The starting design was a 112-residue nanobody (VHH) set against a YbjN domain-containing protein from Aureispira, lying across two helical segments and an adjacent strand.

Target sequence: MIIKKISRYFQRIGIDYITDPDRQALSFDVKTPEGEWQCLVLVGNKTKDCTTKMHSGVGLYSTHPMKVPSTLRNQMAIFLMCLNSDRVFGNFELDPDSGDLHFKTYIDFENRSFSEKTVERNLLINISIMEQHLQKITTMINCA

Starting nanobody: EVQLVESGGGLVQAGGSLRLSCVASGITIEDHYMAWYRQPPGNERDWVATILGEYTFEADSVKGRFTVSRDNAKNTLYLQMNSLEPEDTATYYCWDFQSQIWGQGTLVTVSS

The two are predicted to dock like this:
């Protein structure tokens, strides 16, 4: 199972995580001096309305700790789209109903063997991009 | 006990280079997610660069000028800073994700 291989990798490198036995999922906290958030590791893709079947793959989701207020969501969505246009890998997502904001990176294992190196690169990019933009997003929310 | 000690800061002219070191003790950093942050005078701390395994990632403001690296034999994280600008003036901190430990910082001053 892909999630068990990711668990062994996290154990080897010393990441403290929590498992969800009812889902193929892990979570862990990212704590920096400037802020903290939760990262979710999920086998398959999240779907908003369950309209798409889950695939063989792994998504990493760094979730911003604050919900985006409804009055700011259009402005935030445009800002996030600008950030996304500058990247080859990963994307910001905003749930227009809940205001949940996260940065997603995804690995498709359908035609590939499992690779710790691929997970490692995915993890680095996921955490680093959220950290790079965490303060600005927080400031936008607080000034709204 | 776990300690991170930064060194290599100082005064340098714009366009110059410095290499910062972060020596770890009490832990082996080979498989650790580590980062450099900087705090400009009178401003908040900013992320600069990260390393995990053989992969690195740098903030847009320093990409192409700064390089993070690690020497596992010396248990040391490095930040090579080239083409320094006055805006790079800051106290630079290394940070280890797994232990949640910071160093005390090393001051870099870039004069025009």
């Amino acid at each position: 199972m892909i999630i068990k291989k990711i668990s062994r990798y996290f154990q080897r490198i010393g990441i403290d995580y929590i498992t969800d036995p009812d889902r193929q999922a892990l979570s862990f906290d990212v704590k920096t001096p400037e802020g903290e958030w939760q990262c979710l590791v999920l086998v398959g893709n999240k779907t908003k309305d369950c309209t798409t079947k889950m695939h063989s793959g792994v998504g990493l989701y760094s979730t911003h700790p604050m919900k985006v207020p409804s009055t700011l969501r259009n402005q935030m969505a445009i800002f996030l789209m600008c950030l996304n246009s500058d990247r080859v890998f990963g994307n910001f997502e905003l749930d227009p109903d809940s205001g949940d904001l996260h940065f997603k990176t995804y690995i498709d294992f359908e035609n590939r063997s499992f690779s710790e190196k691929t997970v490692e690169r995915n993890l680095l990019i996921n955490i680093s991009i959220m950290e790079q933009h965490l303060q600005k997003i927080t400031t936008m929310i607080n000034c709204a | 006990e776990v300690q991170l000690v930064e060194s290599g800061g100082g005064l340098v002219q714009a366009g110059g280079s410095l290499r910062l070191s972060c020596v770890a003790s009490g832990i082996t950093i080979e498989d650790h997610y580590m980062a450099w942050y900087r705090q400009p005078p009178g401003n908040e701390r900013d992320w600069v660069a990260t390393i995990l395994g053989e992969y690195t990632f740098e903030a847009d403001s320093v990409k192409g000028r700064f390089t993070v690296s690690r020497d596992n034999a010396k248990n040391t994280l490095y930040l090579q800073m080239n083409s320094l600008e006055p805006e790079d003036t800051a106290t630079y901190y290394c940070w280890d994700f797994q232990s949640q430990i910071w160093g005390q910082g090393t001051l870099v001053t870039v004069s025009s």

Residues are numbered sequentially along each chain, without an antibody scheme, and belong to the nanobody unless marked as the target's. CDR2 and Y33 covered the target's helical stretch from K117 to Q132, helped by framework residues. D31 paired with target R12, while CDR3 reached the target's I13 and its strand around V30. All structures and binding effects described here were predicted by computation, and none was measured in an experiment.

## Y33H

In CDR1, Y33 rested on target L124 and I127 and hydrogen-bonded to target S128. Y33H was predicted to destabilize the complex greatly. No reliable binding pose emerged, perhaps because histidine was too short to keep these contacts.

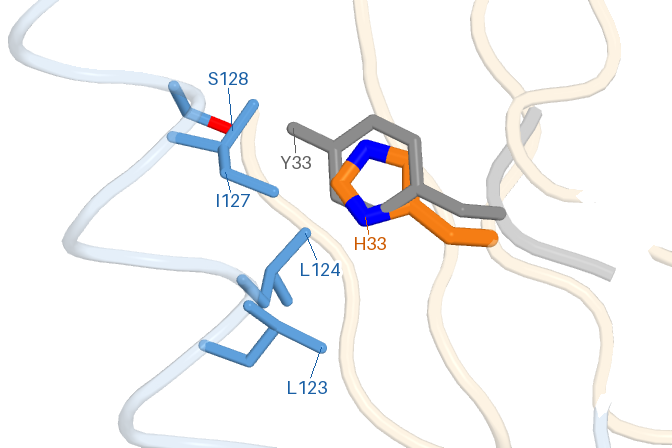
Y33H beside target L123, L124, I127 and S128, with the old side chain gray, the new one orange and target residues blue. Dashes in these pictures mark polar contacts in a single prediction; some don't hold up in repeat predictions, and the text doesn't count them.

## G53R

G53R replaced a CDR2 glycine that only grazed target E120. Strong destabilization was predicted, and the mutant could not be placed with confidence. Although arginine complements glutamate, the loop may have needed glycine's small size or backbone freedom.

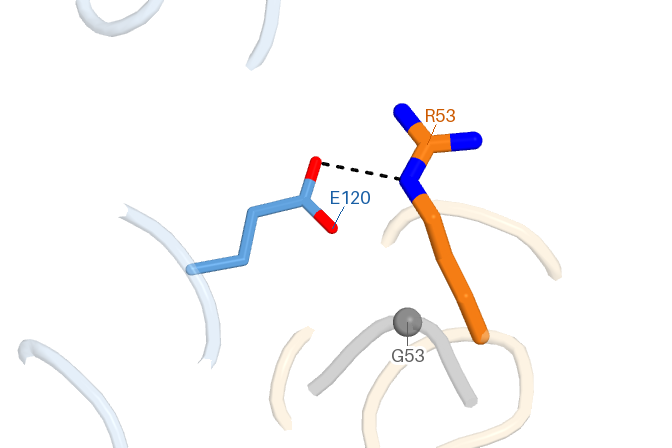
G53R beside target E120.

## D31F+G53R

D31F+G53R altered the same glycine along with D31, which formed a salt bridge with target R12 and touched target I13. The pair was predicted to destabilize the complex severely, leaving no dependable pose. Since G53R had done as much alone, the cost of removing the aspartate remained unknown.

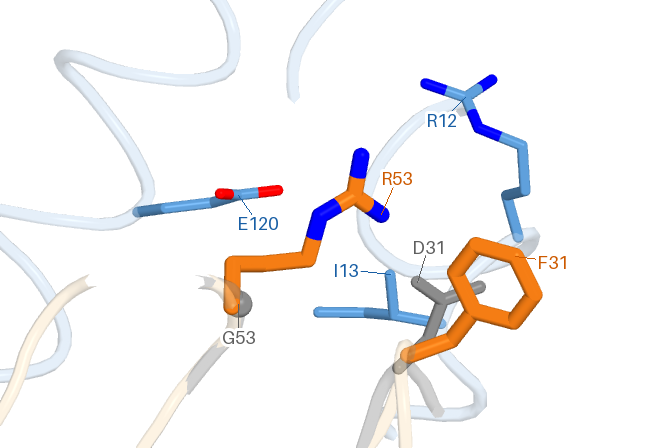
D31F+G53R with target R12, I13 and E120.

## Q100N

Q100N shortened a CDR3 glutamine that lay against target K31 and hydrogen-bonded to its backbone. The prediction was a large destabilization. The pose became uncertain, possibly because an amide held one carbon shorter could not reach the strand.

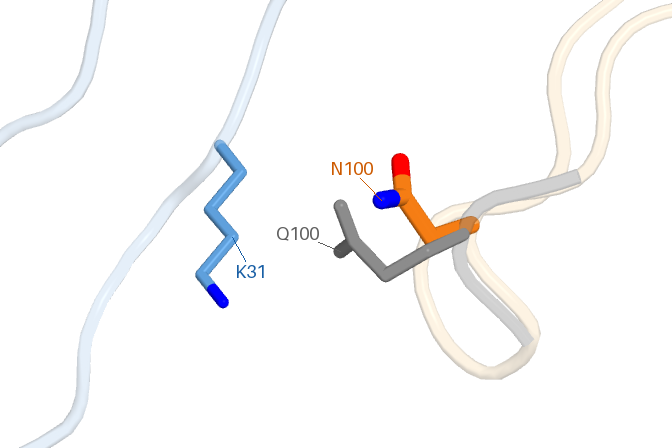
Q100N beside target K31.

## F57M

F57, in CDR2, covered target L124, S128 and I129. F57M was predicted to stabilize the complex, and this mutant replaced the starting design as the current lead. Methionine kept those partners and added target I125, suggesting that a flexible chain followed the helix surface better than a rigid ring. Elsewhere, T50 traded its hydrogen bond to target S128 for contact with target L124, W95 met target K31, and D60 lost its bond to target Q132.

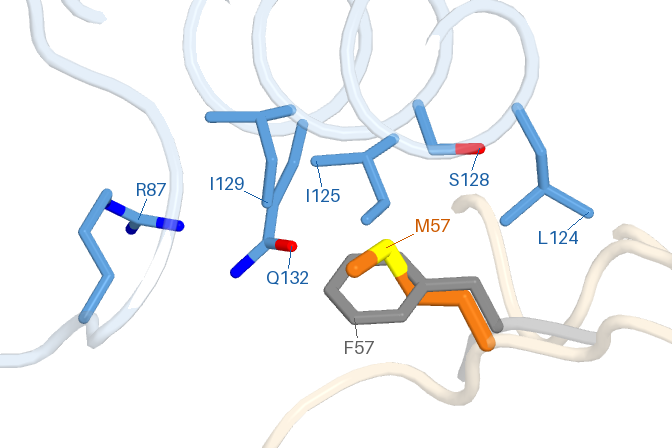
F57M with target R87, L124, I125, S128, I129 and Q132.

## L52W+M57L

L52W+M57L changed the new methionine and L52, which nestled against target E120, L123 and L124. Relative to the current lead, it was predicted to destabilize the complex greatly. Tryptophan additionally reached target I13, I15 and I127, but L57 merely brushed target S128, and D31 lost contact with target I13. The bulky ring may have crowded its neighbors, or the branched leucine may have fitted poorly.

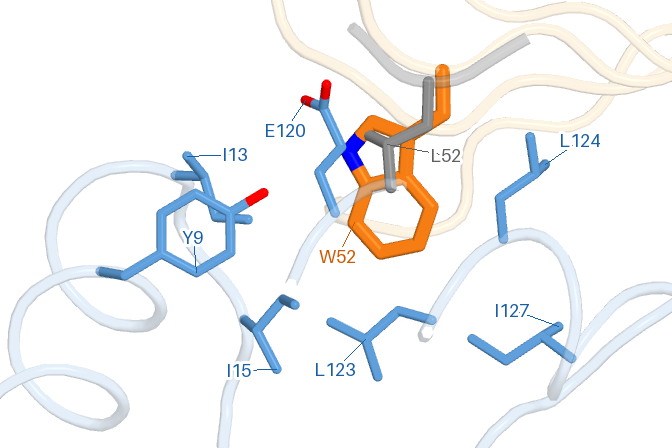
L52W with target Y9, I13, I15, E120, L123, L124 and I127.

## L52K

L52K put a positive charge where leucine met target E120, L123 and L124. The modelled complex was heavily destabilized and had no convincing pose. Burying a charge against the target's leucines probably cost more than the nearby glutamate could repay.

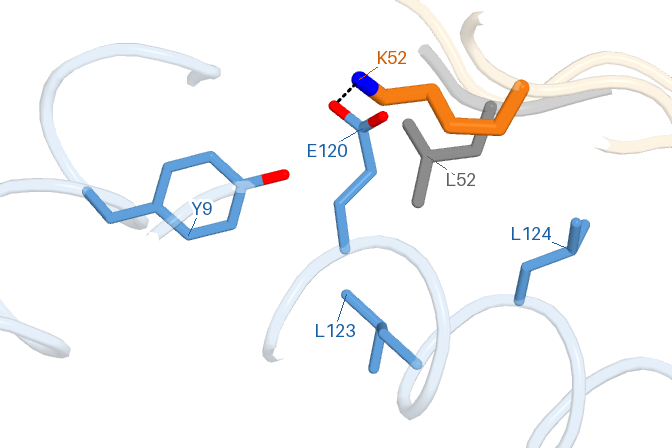
L52K with target Y9, E120, L123 and L124.

## Y33K+Y55D

Y33K+Y55D removed two tyrosines, the first on target L124, I127 and S128, the second on target K117, E120 and R121. Together the changes were predicted to destabilize the complex sharply. K33 scarcely reached target I127 and E131, while D55 touched target R121 but sat near the like charge of target E120. Lost packing and repulsion could both have contributed.

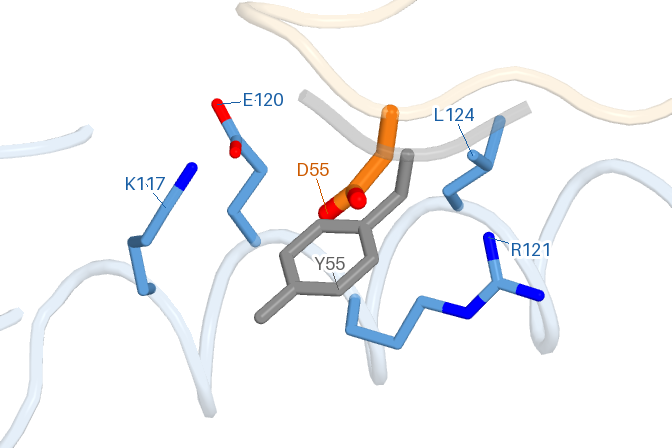
Y55D with target K117, E120, R121 and L124.

## T28D+Y33R

T28 had no lasting target contact, whereas Y33 engaged target L124, I127 and S128. T28D+Y33R was predicted to stabilize the complex, and both changes joined F57M in the current lead. D28 also found no steady partner. R33 lay on target I127 and hydrogen-bonded to target S128, while W95 and F97 lost contact with target K31 and I15, respectively. Arginine's long reach and broad polar tip may have suited this site better than histidine or lysine, although neither change was tested alone.

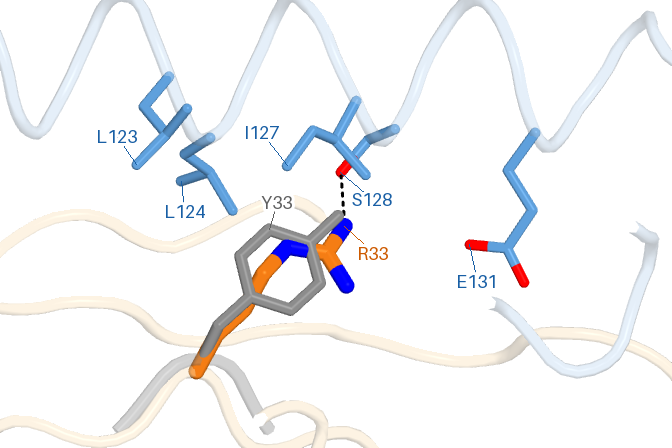
Y33R with target L123, L124, I127, S128 and E131.

## G53R+F97Y

G53R+F97Y changed the glycine near target E120 and the CDR3 phenylalanine resting on target V30. A large destabilization was predicted. R53 formed a salt bridge with target E120, and Y97 left target V30 for target T32 and E131, hydrogen-bonding to the latter. However, D31, R33 and L52 lost interactions with target I13, S128 and L123, respectively, so the new polar pairs may have come at the expense of the wider fit.

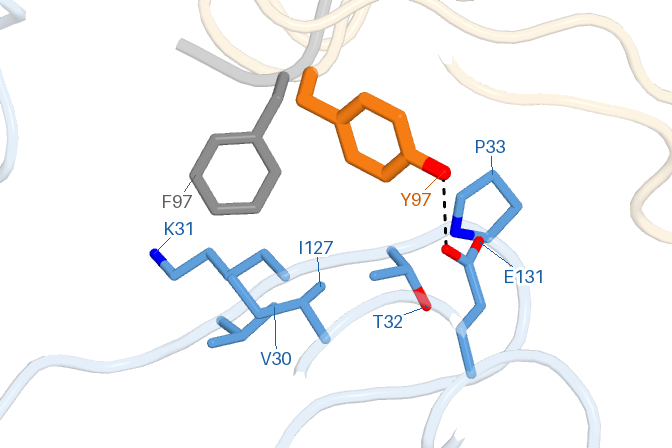
F97Y with target V30, K31, T32, P33, I127 and E131.

## Y55H

Y55 lay among the target's charged K117, E120 and R121. Y55H was predicted to stabilize the complex and was carried into the current lead. Histidine stayed against target E120 and R121 and hydrogen-bonded to the backbone of target K117. A compact polar ring plausibly preserved packing without the repulsion that aspartate would bring.

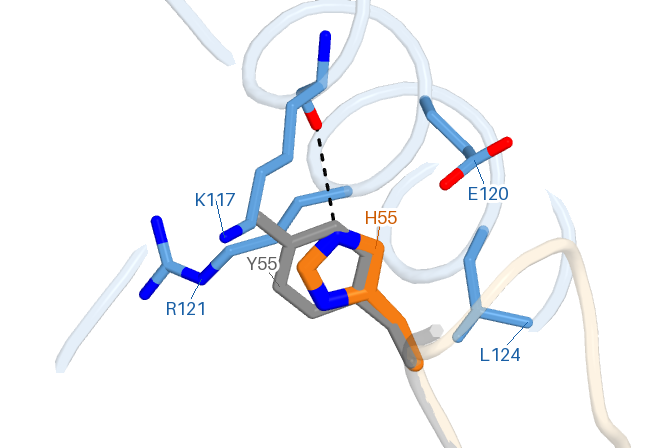
Y55H with target K117, E120, R121 and L124.

## Q98N

Q98N shortened the CDR3 side chain that hydrogen-bonded to the backbone of target I13. This change was predicted to destabilize the complex. Asparagine kept the bond, and E54 gained a backbone hydrogen bond to target E120, so the contacts did not explain the result.

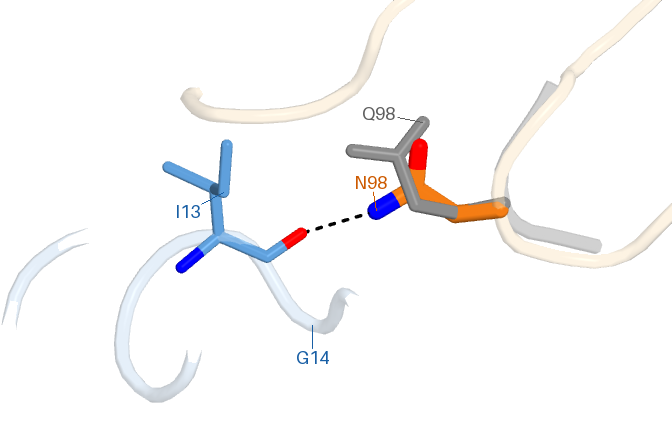
Q98N beside target I13 and G14.

## G53H

G53H introduced a ring at the glycine that skimmed target E120. It was predicted to destabilize the complex greatly, and no trustworthy pose was found. As with arginine, a large side chain may have distorted the loop.

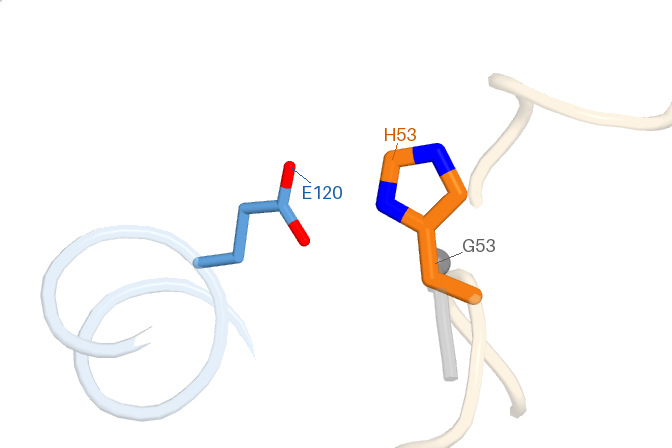
G53H beside target E120.

## L52W+M57N

L52W+M57N replaced two hydrophobic residues that together covered the target helix from E120 to I129. The computed destabilization was severe, with the binding geometry left unresolved. Both mutants carrying W52 had now fared poorly, consistent with excess bulk, but a short polar N57 could also have forfeited hydrophobic contact.

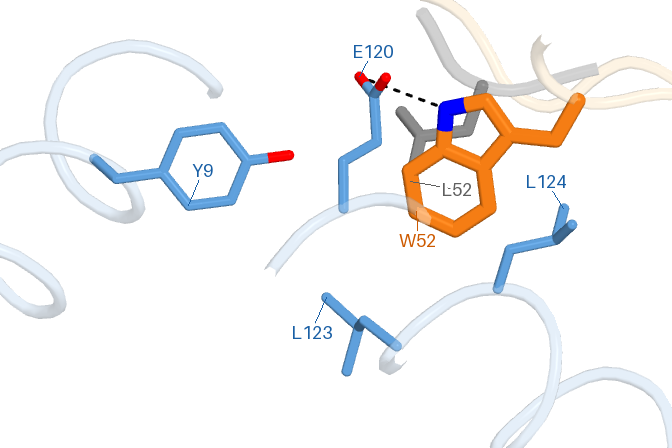
L52W with target Y9, E120, L123 and L124.

## E54V+F97R

E54 formed a salt bridge with target K117, and F97 leaned on target V30. E54V+F97R was predicted to destabilize the complex strongly. V54 offered only a backbone hydrogen bond to target E120, and R97 hardly touched target G14 and K31. W47 and H55 gained interactions, but R33 and Q100 lost hydrogen bonds. Giving up both a charge pair and a hydrophobic contact probably outweighed the gains.

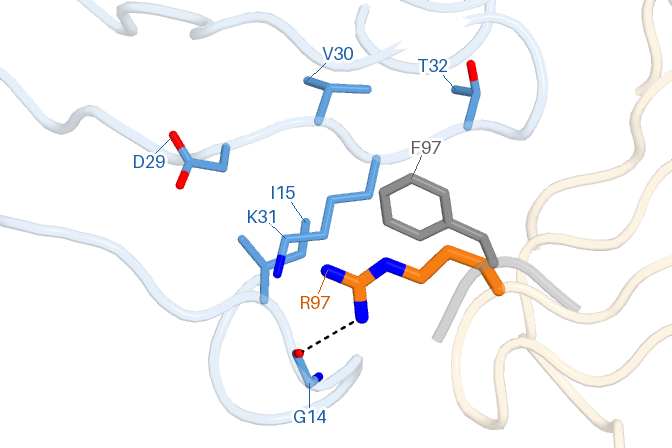
F97R with target G14, I15, D29, V30, K31 and T32.

## L52G+F97R

L52G+F97R replaced the leucine on target E120, L123 and L124 and the phenylalanine on target V30. The predicted complex was far less stable, and the nanobody's position was uncertain. Loss of nonpolar packing at either site, or both, was a likely cause.

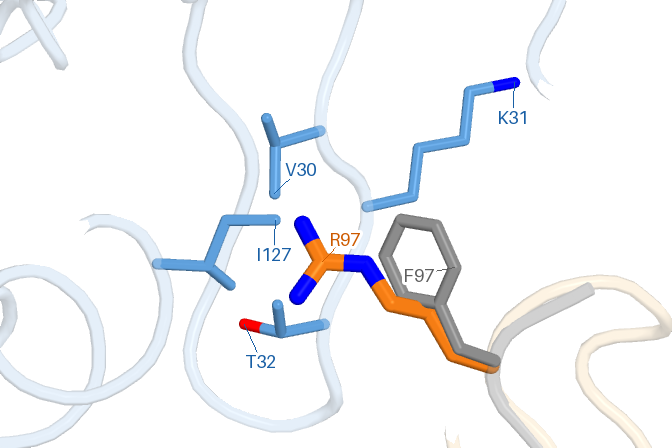
F97R laid onto the earlier design's pose, with target V30, K31, T32 and I127.

## What the target favored

The best design overall carried T28D+Y33R+Y55H+F57M. Together these changes were predicted to stabilize the complex greatly relative to the start, with a confidently modelled interface in which R33 also formed a salt bridge with target E131.

Final nanobody: EVQLVESGGGLVQAGGSLRLSCVASGIDIEDHRMAWYRQPPGNERDWVATILGEHTMEADSVKGRFTVSRDNAKNTLYLQMNSLEPEDTATYYCWDFQSQIWGQGTLVTVSS

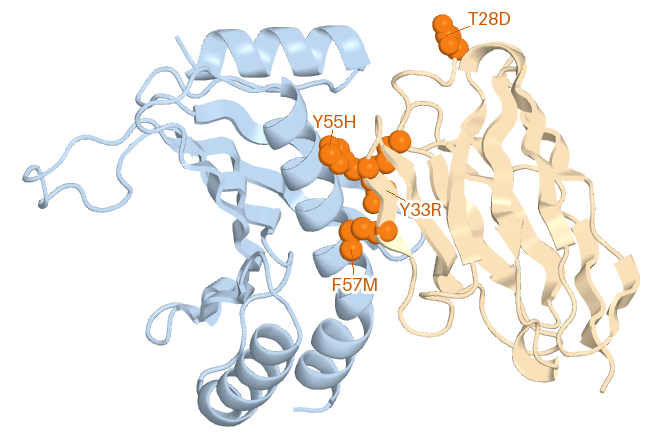
The whole final complex, with the target pale blue, the nanobody pale orange and the side chains that differ from the start as orange spheres.

The predictions favored a hydrophobic center of moderate bulk, with leucine at 52 and flexible methionine at 57 around target L124. Beside it they favored polar groups that could also pack: histidine at 55 near target K117, and arginine at 33, introduced together with D28, near target S128 and E131. The best design retained acidic residues at 31 and 54 opposite target R12 and K117, phenylalanine at 97 on target V30, and glutamines at 98 and 100 bonded to the target backbone. Y37, W95 and W102 gathered around target P33.

The predictions argued against large side chains at 53, lysine at 52, histidine at 33 and shortening either glutamine. Less directly, because the changes came in pairs, they disfavored tryptophan or glycine at 52, valine at 54, aspartate at 55, leucine or asparagine at 57, and more polar replacements at 97. Added contacts were no guarantee of predicted stability, especially when existing ones were lost.